The surface this binder covers is a largely hydrophobic stretch of helix, flanked by loops and a few charged side chains. It belongs to a phospholipase A2 domain-containing protein from Microvirga, and the sequence used here may be just one domain of it.

Target sequence: MFHGNWCGAGDADRASPIDALDRACRAHDLCYERHGRGACLCDKAILETTATLVKSPEVPEAVRSKAATVNSLFSAALCTETAKIPR

The binder is a 68-residue miniprotein that starts out as: NPNALVNREYTVPKSELPEKADRLKKRYEKIVKRLGFRLEVRRRRDSIELKVYDKDNELLVYFFFRVQ

In silico complex, binder last:
Amino acid sequence: MFHGNWCGAGDADRASPIDALDRACRAHDLCYERHGRGACLCDKAILETTATLVKSPEVPEAVRSKAATVNSLFSAALCTETAKIPR
Amino acid sequence: NPNALVNREYTVPKSELPEKADRLKKRYEKIVKRLGFRLEVRRRRDSIELKVYDKDNELLVYFFFRVQ
């Protein structure tokens, strides 16, 4: 597991998230459950949330650094449009 | 099917496989160099597999492309 209970290889028993980054990962995992794995709207959401966390002084620096890592890894990924709108 | 933070599988036309795989490899090469992570790319006749591991050998990224 990269971070917390939701960020990474998930065998977590849907445990409570440990911090703001872990909450972002949970929201992303649940988003995939609703919209399908790789859905672009889910990836856009975690990109936005992690970018905000990186800039948030109330978030511990160690967590902000991991948020930057998550943002970088998803920014390079390909995603799948779930709507039939050409892009 | 490995479980990872970024986990994607795609079925693509054979003509698209080299470009999509090369684009991802170039993007992740830059990221892994900056972060001190490890990138593995395995090429086969009709598929390509891309993996990124962190410094603790945790699998963070898994992409698998297969030909239609």
């Amino acid at each position: 597991m990269f971070h917390g209970n939701w960020c990474g290889a998930g065998d977590a028993d849907r445990a409570s998230p440990i911090d703001a980054l872990d909450r972002a990962c949970r929201a992303h995992d649940l988003c995939y459950e609703r919209h399908g794995r790789g859905a672009c709207l889910c990836d856009k959401a975690i990109l936005e949330t992690t970018a905000t966390l990186v800039k948030s002084p109330e978030v511990p620096e160690a967590v902000r650094s991991k948020a930057a890592t998550v943002n970088s890894l998803f920014s390079a990924a390909l995603c799948t449009e779930t709507a039939k709108i050409p892009r | 099917n490995p479980n990872a933070l970024v986990n994607r599988e795609y079925t693509v036309p054979k003509s698209e496989l080299p470009e999509k795989a090369d684009r991802l490899k170039k993007r992740y090469e830059k990221i892994v160099k900056r972060l001190g992570f490890r990138l593995e790319v395995r090429r086969r006749r009709d598929s390509i597999e891309l993996k990124v591991y962190d410094k603790d050998n945790e699998l963070l990224v898994y992409f698998f492309f297969r030909v239609q």

All structures and binding effects described here are predictions, and none has been measured. Each trial makes one or more replacements in the parent sequence, meaning the best design so far. Residues belong to the binder unless marked as the target's.

Trial 1 is K20T, at a helix 1 lysine with no steady target contact. Here's the takeaway: predicted binding holds about steady. The threonine only grazes target I85, so this position probably contributes little. The parent sequence stays as it is.

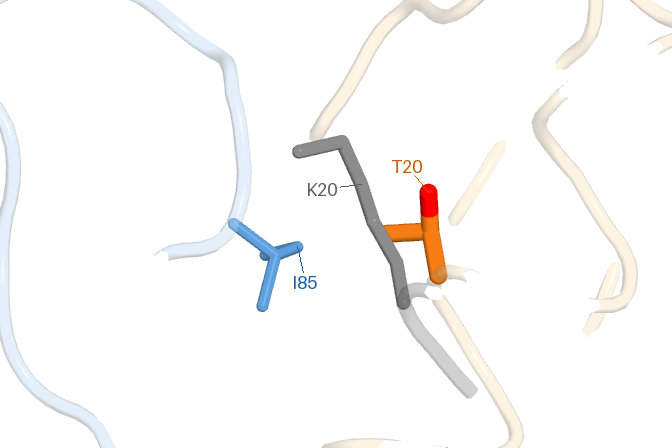
K20T beside target I85, with the old side chain in gray, the new one in orange and the target in blue. Dashes in these pictures mark polar contacts in a single prediction; a bond that most other predictions lack is treated as absent in the text.

Let's talk about trial 2, L60Y, where a strand 4 leucine rests against target F2 and L73. It hurts predicted binding and is dropped. Tyrosine keeps both partners and adds target T69, but E58 loses its hydrogen bond to the backbone of target M1. A larger, more polar side chain may fit this greasy spot less comfortably.

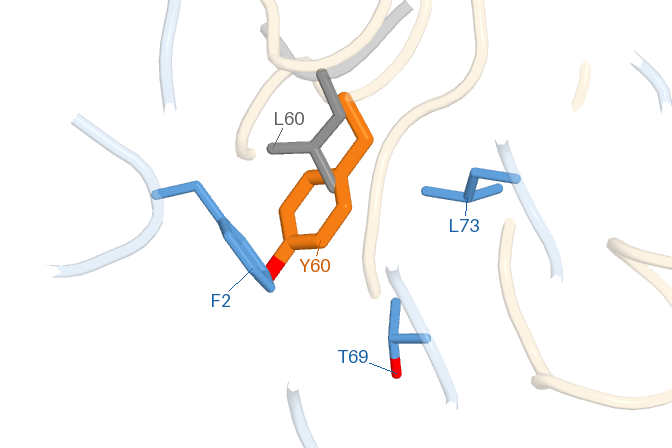
L60Y with target F2, T69 and L73.

Trial 3 combines V6K/N7D/L35S. On strand 1, V6 sits against target L73 and F74 while N7 brushes target R37; L35, in helix 1, just reaches target T69. Once these are in the sequence, expected affinity is far lower. The lysine gives up valine's hydrophobic contacts, and the other two positions have no steady partner. Putting a charge at a nonpolar patch is a plausible cause, though it isn't tested alone.

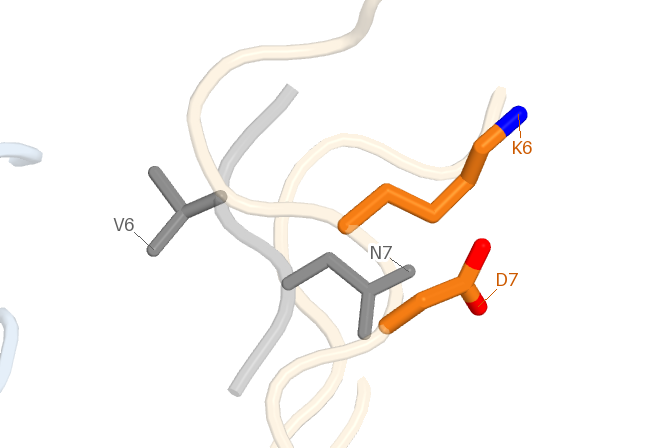
V6K and N7D, with the old binder laid onto the new pose.

Trial 4 is Y10M/D54Y/F65Q. Y10 on strand 1 and F65 on strand 4 both touch target L78, with Y10 also hydrogen bonding to its backbone, and loop residue D54 skims target F2. Introducing the trio sharply decreases predicted affinity. Methionine still touches target L78 but cannot make tyrosine's bond, and Q65 loses contact. Y54 settles on target F2 while L60 leaves target F2 and L73, so the damage may have several sources.

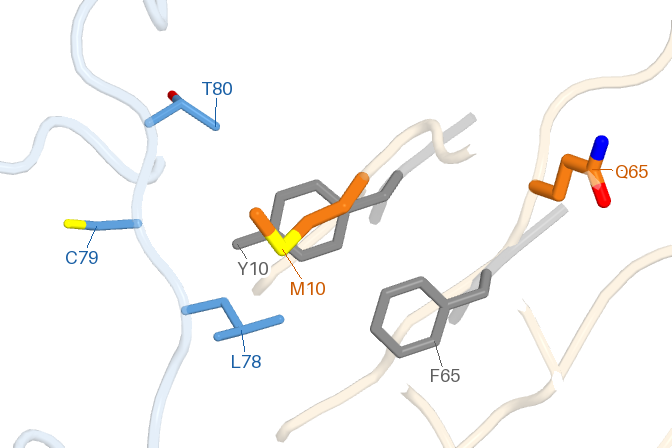
Y10M and F65Q near target L78, C79 and T80.

Trial 5, L35V/L60M/F63Y, changes the leucine near target T69, the leucine on target F2 and L73, and a strand 4 phenylalanine on target A77. Modelled engagement of the target persists about unchanged. All three keep their partners, and Y63 adds a hydrogen bond to the backbone of target L78, perhaps offset by packing lost at L5 and Y10. None is carried forward.

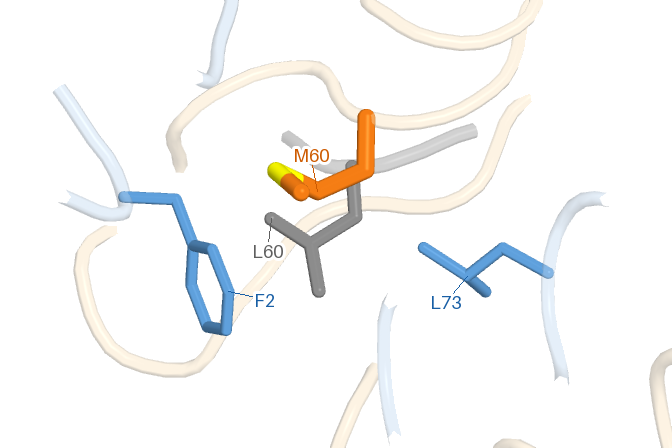
L60M with target F2 and L73.

Trial 6 alters helix 1 with Y28L/I31V/R34Y. Y28 lies against target L73 and A76 and hydrogen bonds to the backbone of the former, while I31 touches target S72 and R34 hydrogen bonds to it. The takeaway: predicted binding deteriorates. V31 contacts target S72 and A76, but L28 hardly reaches the target and Y34 has no steady contact. Losing both hydrogen bonds is a likely contributor.

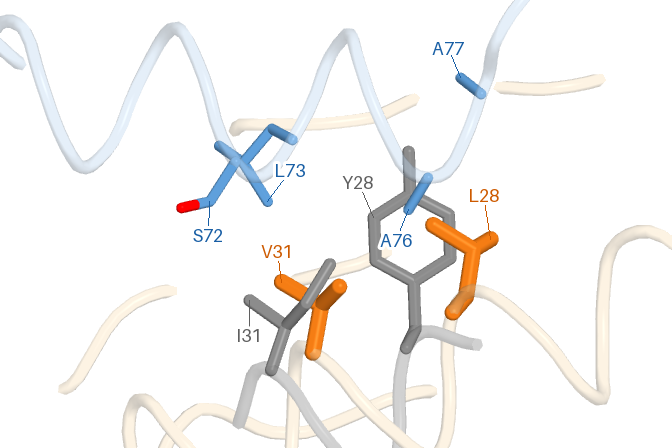
I31V and Y28L facing target S72, L73, A76 and A77.

Consider trial 7, N1Q/Y28T/L60F. The terminal N1 grazes target R37, and Y28 and L60 both lean on target L73. The set badly hurts predicted binding. No reliable bound arrangement emerges, so there are no trustworthy contacts to explain why.

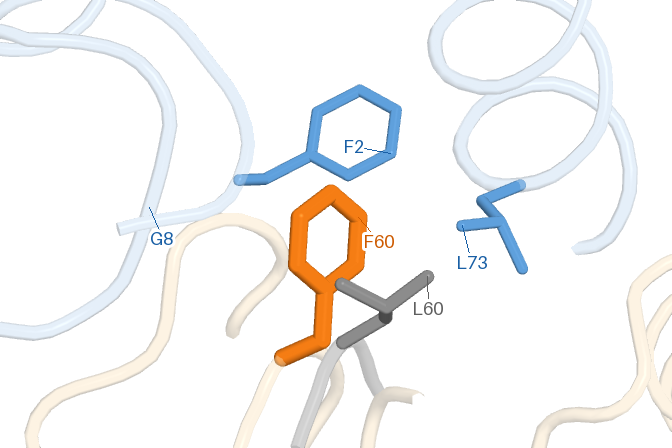
L60F with target F2, G8 and L73.

Trial 8 is N3Y/R27Y/D54E. Loop residue N3 rests on target A9, R27 in helix 1 touches target A76 and bonds to its backbone, and D54 lies at the edge of target F2. With these in place, expected affinity is much lower. Y3 makes only glancing contacts, Y27 moves to target P86 and E54 meets target F2. The whole binder shifts and Y28 loses its hold on target L73, which may explain much of the drop.

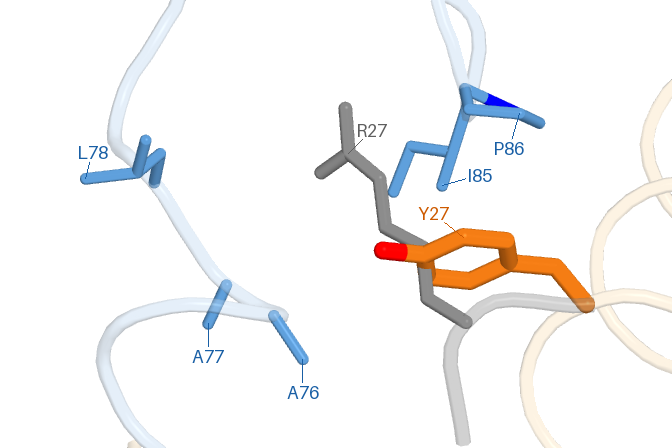
R27Y among target A76, A77, L78, I85 and P86.

Trial 9, V6L/Y28W/F37V, enlarges two residues that touch target L73 and shrinks a loop residue lying on target T69. Introducing it decreases computed affinity. The binder shifts again, with L6 on target F74 and A77, W28 on target A76, and V37 out of steady contact. Neither enlarged residue holds target L73, suggesting that extra bulk fits poorly there.

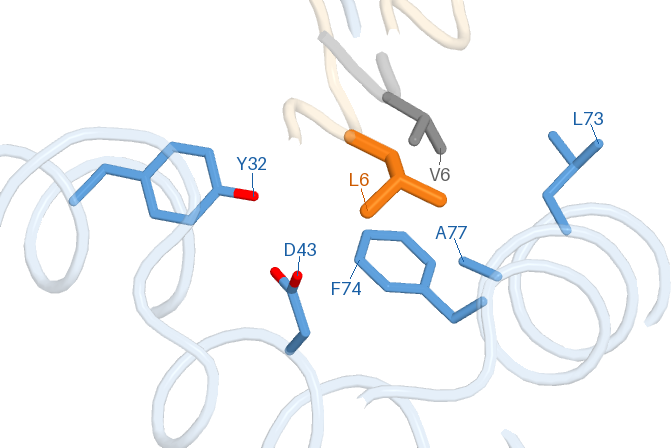
V6L with target Y32, D43, L73, F74 and A77.

Trial 10, F65Y, adds a hydroxyl to the ring that touches target L78. Predicted engagement stays about the same. Y65 has no steady contact and Y10 also lets go of target L78, while N3 and N7 gain contacts. Either the gains compensate or this edge of the interface is forgiving. The starting design remains the parent sequence.

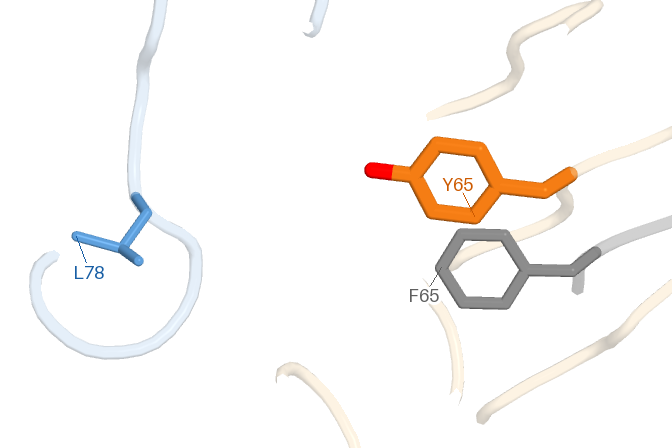
F65Y beside target L78.

Trial 11 is R8Q/Y28F/D54Q. R8, on strand 1, forms a salt bridge with target D43, touches target G38, and hydrogen bonds to target Y32 and the backbone of target L78. Y28 bonds to the backbone of target L73, and D54 skims target F2. Here the takeaway is that modelled binding deteriorates. Q8 retains only target G38 and a hydrogen bond to target D43, and Q54 meets target F2. F28 sits on target A76 and A77 without the hydroxyl that made its bond. The losses at position 8 or 28 could each be responsible.

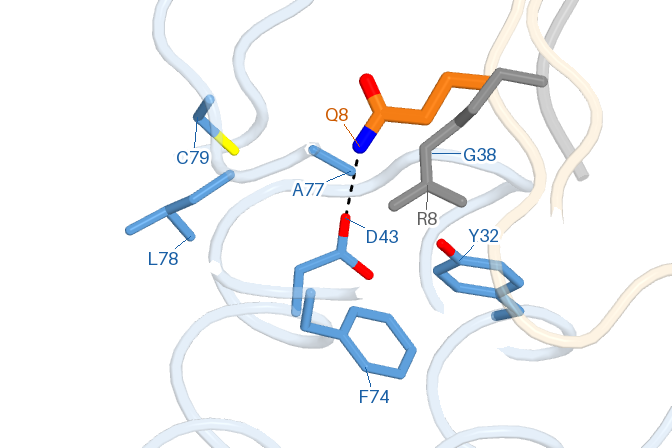
R8Q with nearby target residues, including Y32, G38, D43 and L78.

Let's look at trial 12, N7I, where the asparagine lightly touches target R37. It makes little difference to predicted binding and isn't kept. Isoleucine sits more fully against that arginine, but L5, R8 and Y10 each lose a contact, possibly cancelling the gain.

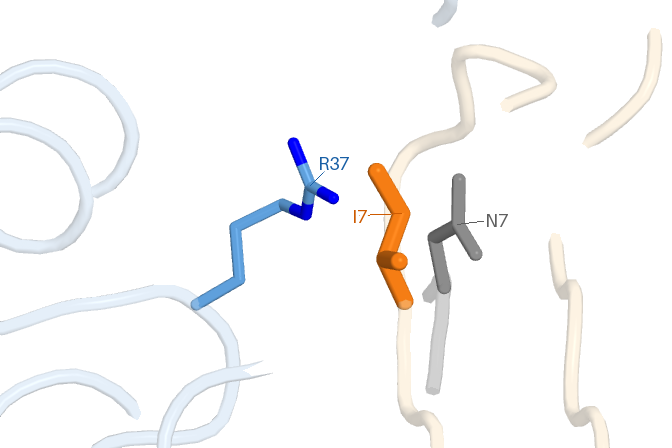
N7I beside target R37.

Trial 13 is L5Y/I31T/V61F. Loop residue L5 nestles against target C7, G8 and F74, I31 touches target S72, and V61 on strand 4 touches target L73. Once these are in, expected affinity is far lower. All three keep their partners, and F61 adds target F74, although V6 loses target L73 and F65 loses target L78. Crowding by two new rings is possible, but the contacts don't readily explain so large a drop.

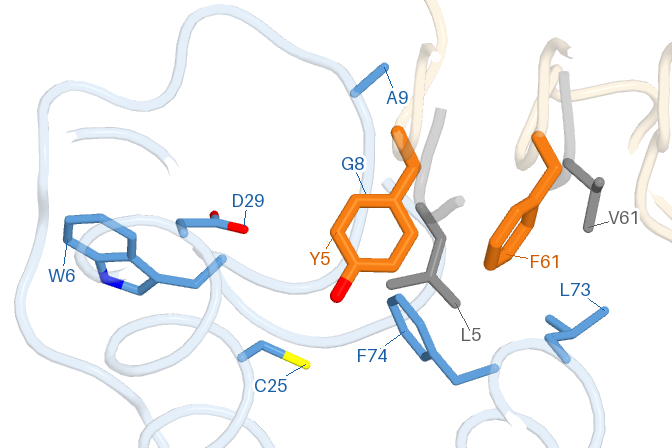
L5Y and V61F with surrounding target residues, including G8, L73 and F74.

Trial 14, L24P, replaces a helix 1 leucine lying on target A77 and L78. Introducing it leaves predicted affinity roughly unchanged. Proline makes no steady contact, so the leucine's packing appears dispensable. Proline also tends to strain helices, and the parent sequence keeps its leucine.

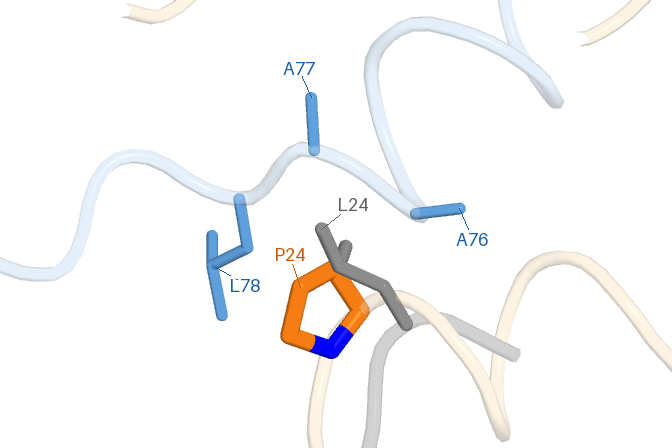
L24P near target A76, A77 and L78.

Trial 15, R8L, replaces the arginine that bonds to target Y32, D43 and L78. Modelled engagement intensifies, and this becomes the parent sequence. Leucine gives up all those bonds and lies against target Y32, R37 and G38, while the backbone of N7 gains a hydrogen bond to target R37. Polar groups must shed water to enter an interface, and arginine's bonds may not have repaid that cost.

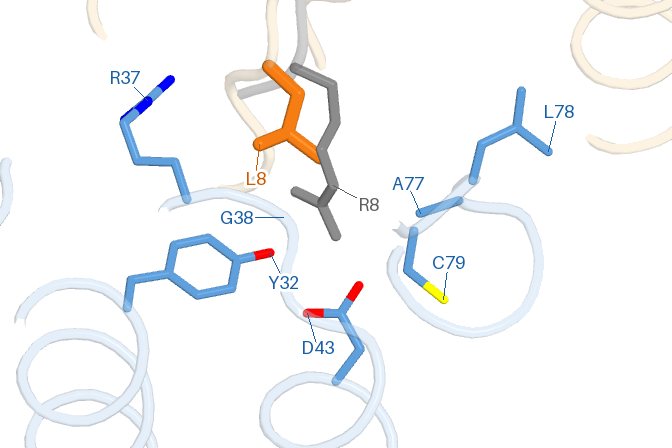
R8L with neighboring target residues, including Y32, R37, G38 and D43.

Trial 16 adds R27K/L50I/F63L. R27 touches target A76 and bonds to its backbone, L50 on strand 3 has no steady target contact, and F63 rests on target A77. The takeaway: predicted binding improves, and all three join the parent sequence. K27 keeps the packing without the bond, and neither I50 nor L63 holds the target. Elsewhere, target R37 gains a hydrogen bond from N7 and a salt bridge from E9, while L8 keeps only target Y32. A subtle resettling may be the reason, but no single replacement can take the credit.

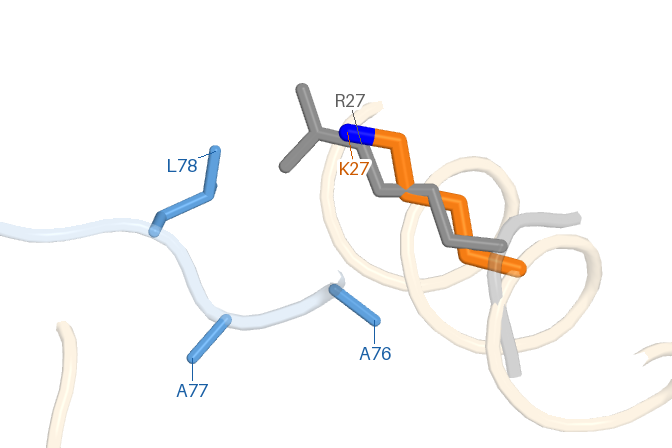
R27K with target A76, A77 and L78.

Let's talk about trial 17, L8Q, at the leucine now resting on target Y32. It hurts predicted binding, so leucine stays. Glutamine hydrogen bonds to target Y32 and D43, yet like arginine it trails leucine. That suggests nonpolar packing is worth more here than polar bonds.

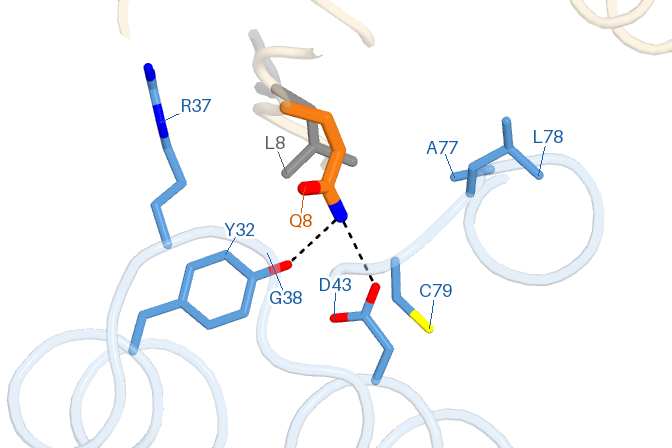
L8Q with target residues including Y32, R37, G38 and D43.

The best design carries R8L/R27K/L50I/F63L. It is predicted to bind far better than the starting design, and its interface is modelled with confidence.

Final sequence: NPNALVNLEYTVPKSELPEKADRLKKKYEKIVKRLGFRLEVRRRRDSIEIKVYDKDNELLVYLFFRVQ

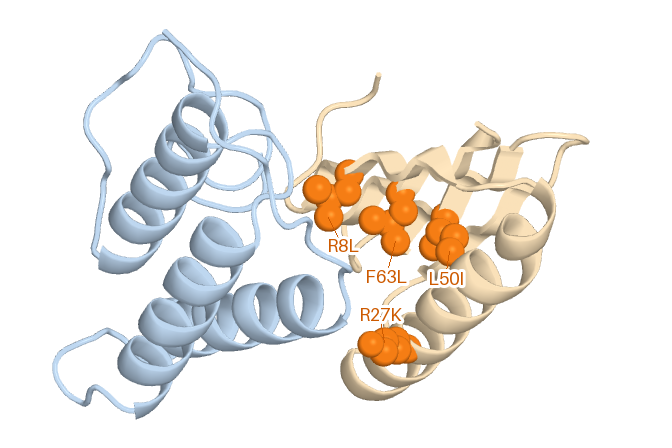
The final complex, with the target in pale blue, the binder in pale orange and the side chains that differ from the start as orange spheres.

The predictions favor a binder that covers the target's F2, L73 and F74 with modestly sized nonpolar side chains, supplied here by L5, V6, L60 and V61. The clearest preference is at position 8, where leucine against target Y32 outperforms both arginine and glutamine. Tyrosine appears favored at position 28, where it both packs and bonds to the target's backbone. Every trial that replaces it fares worse, though always alongside other changes.

Polar contacts surround this core in the best model: N7 and E9 hold target R37, R34 bonds to target S72, and Y10 reaches the backbone of target L78. Positions 7, 20, 24 and 65 tolerate the single replacements tried. The predictions argue against tyrosine at 60 and polar side chains at 8 and, less certainly, against a charge at 6 or bulky rings at 5 and 61.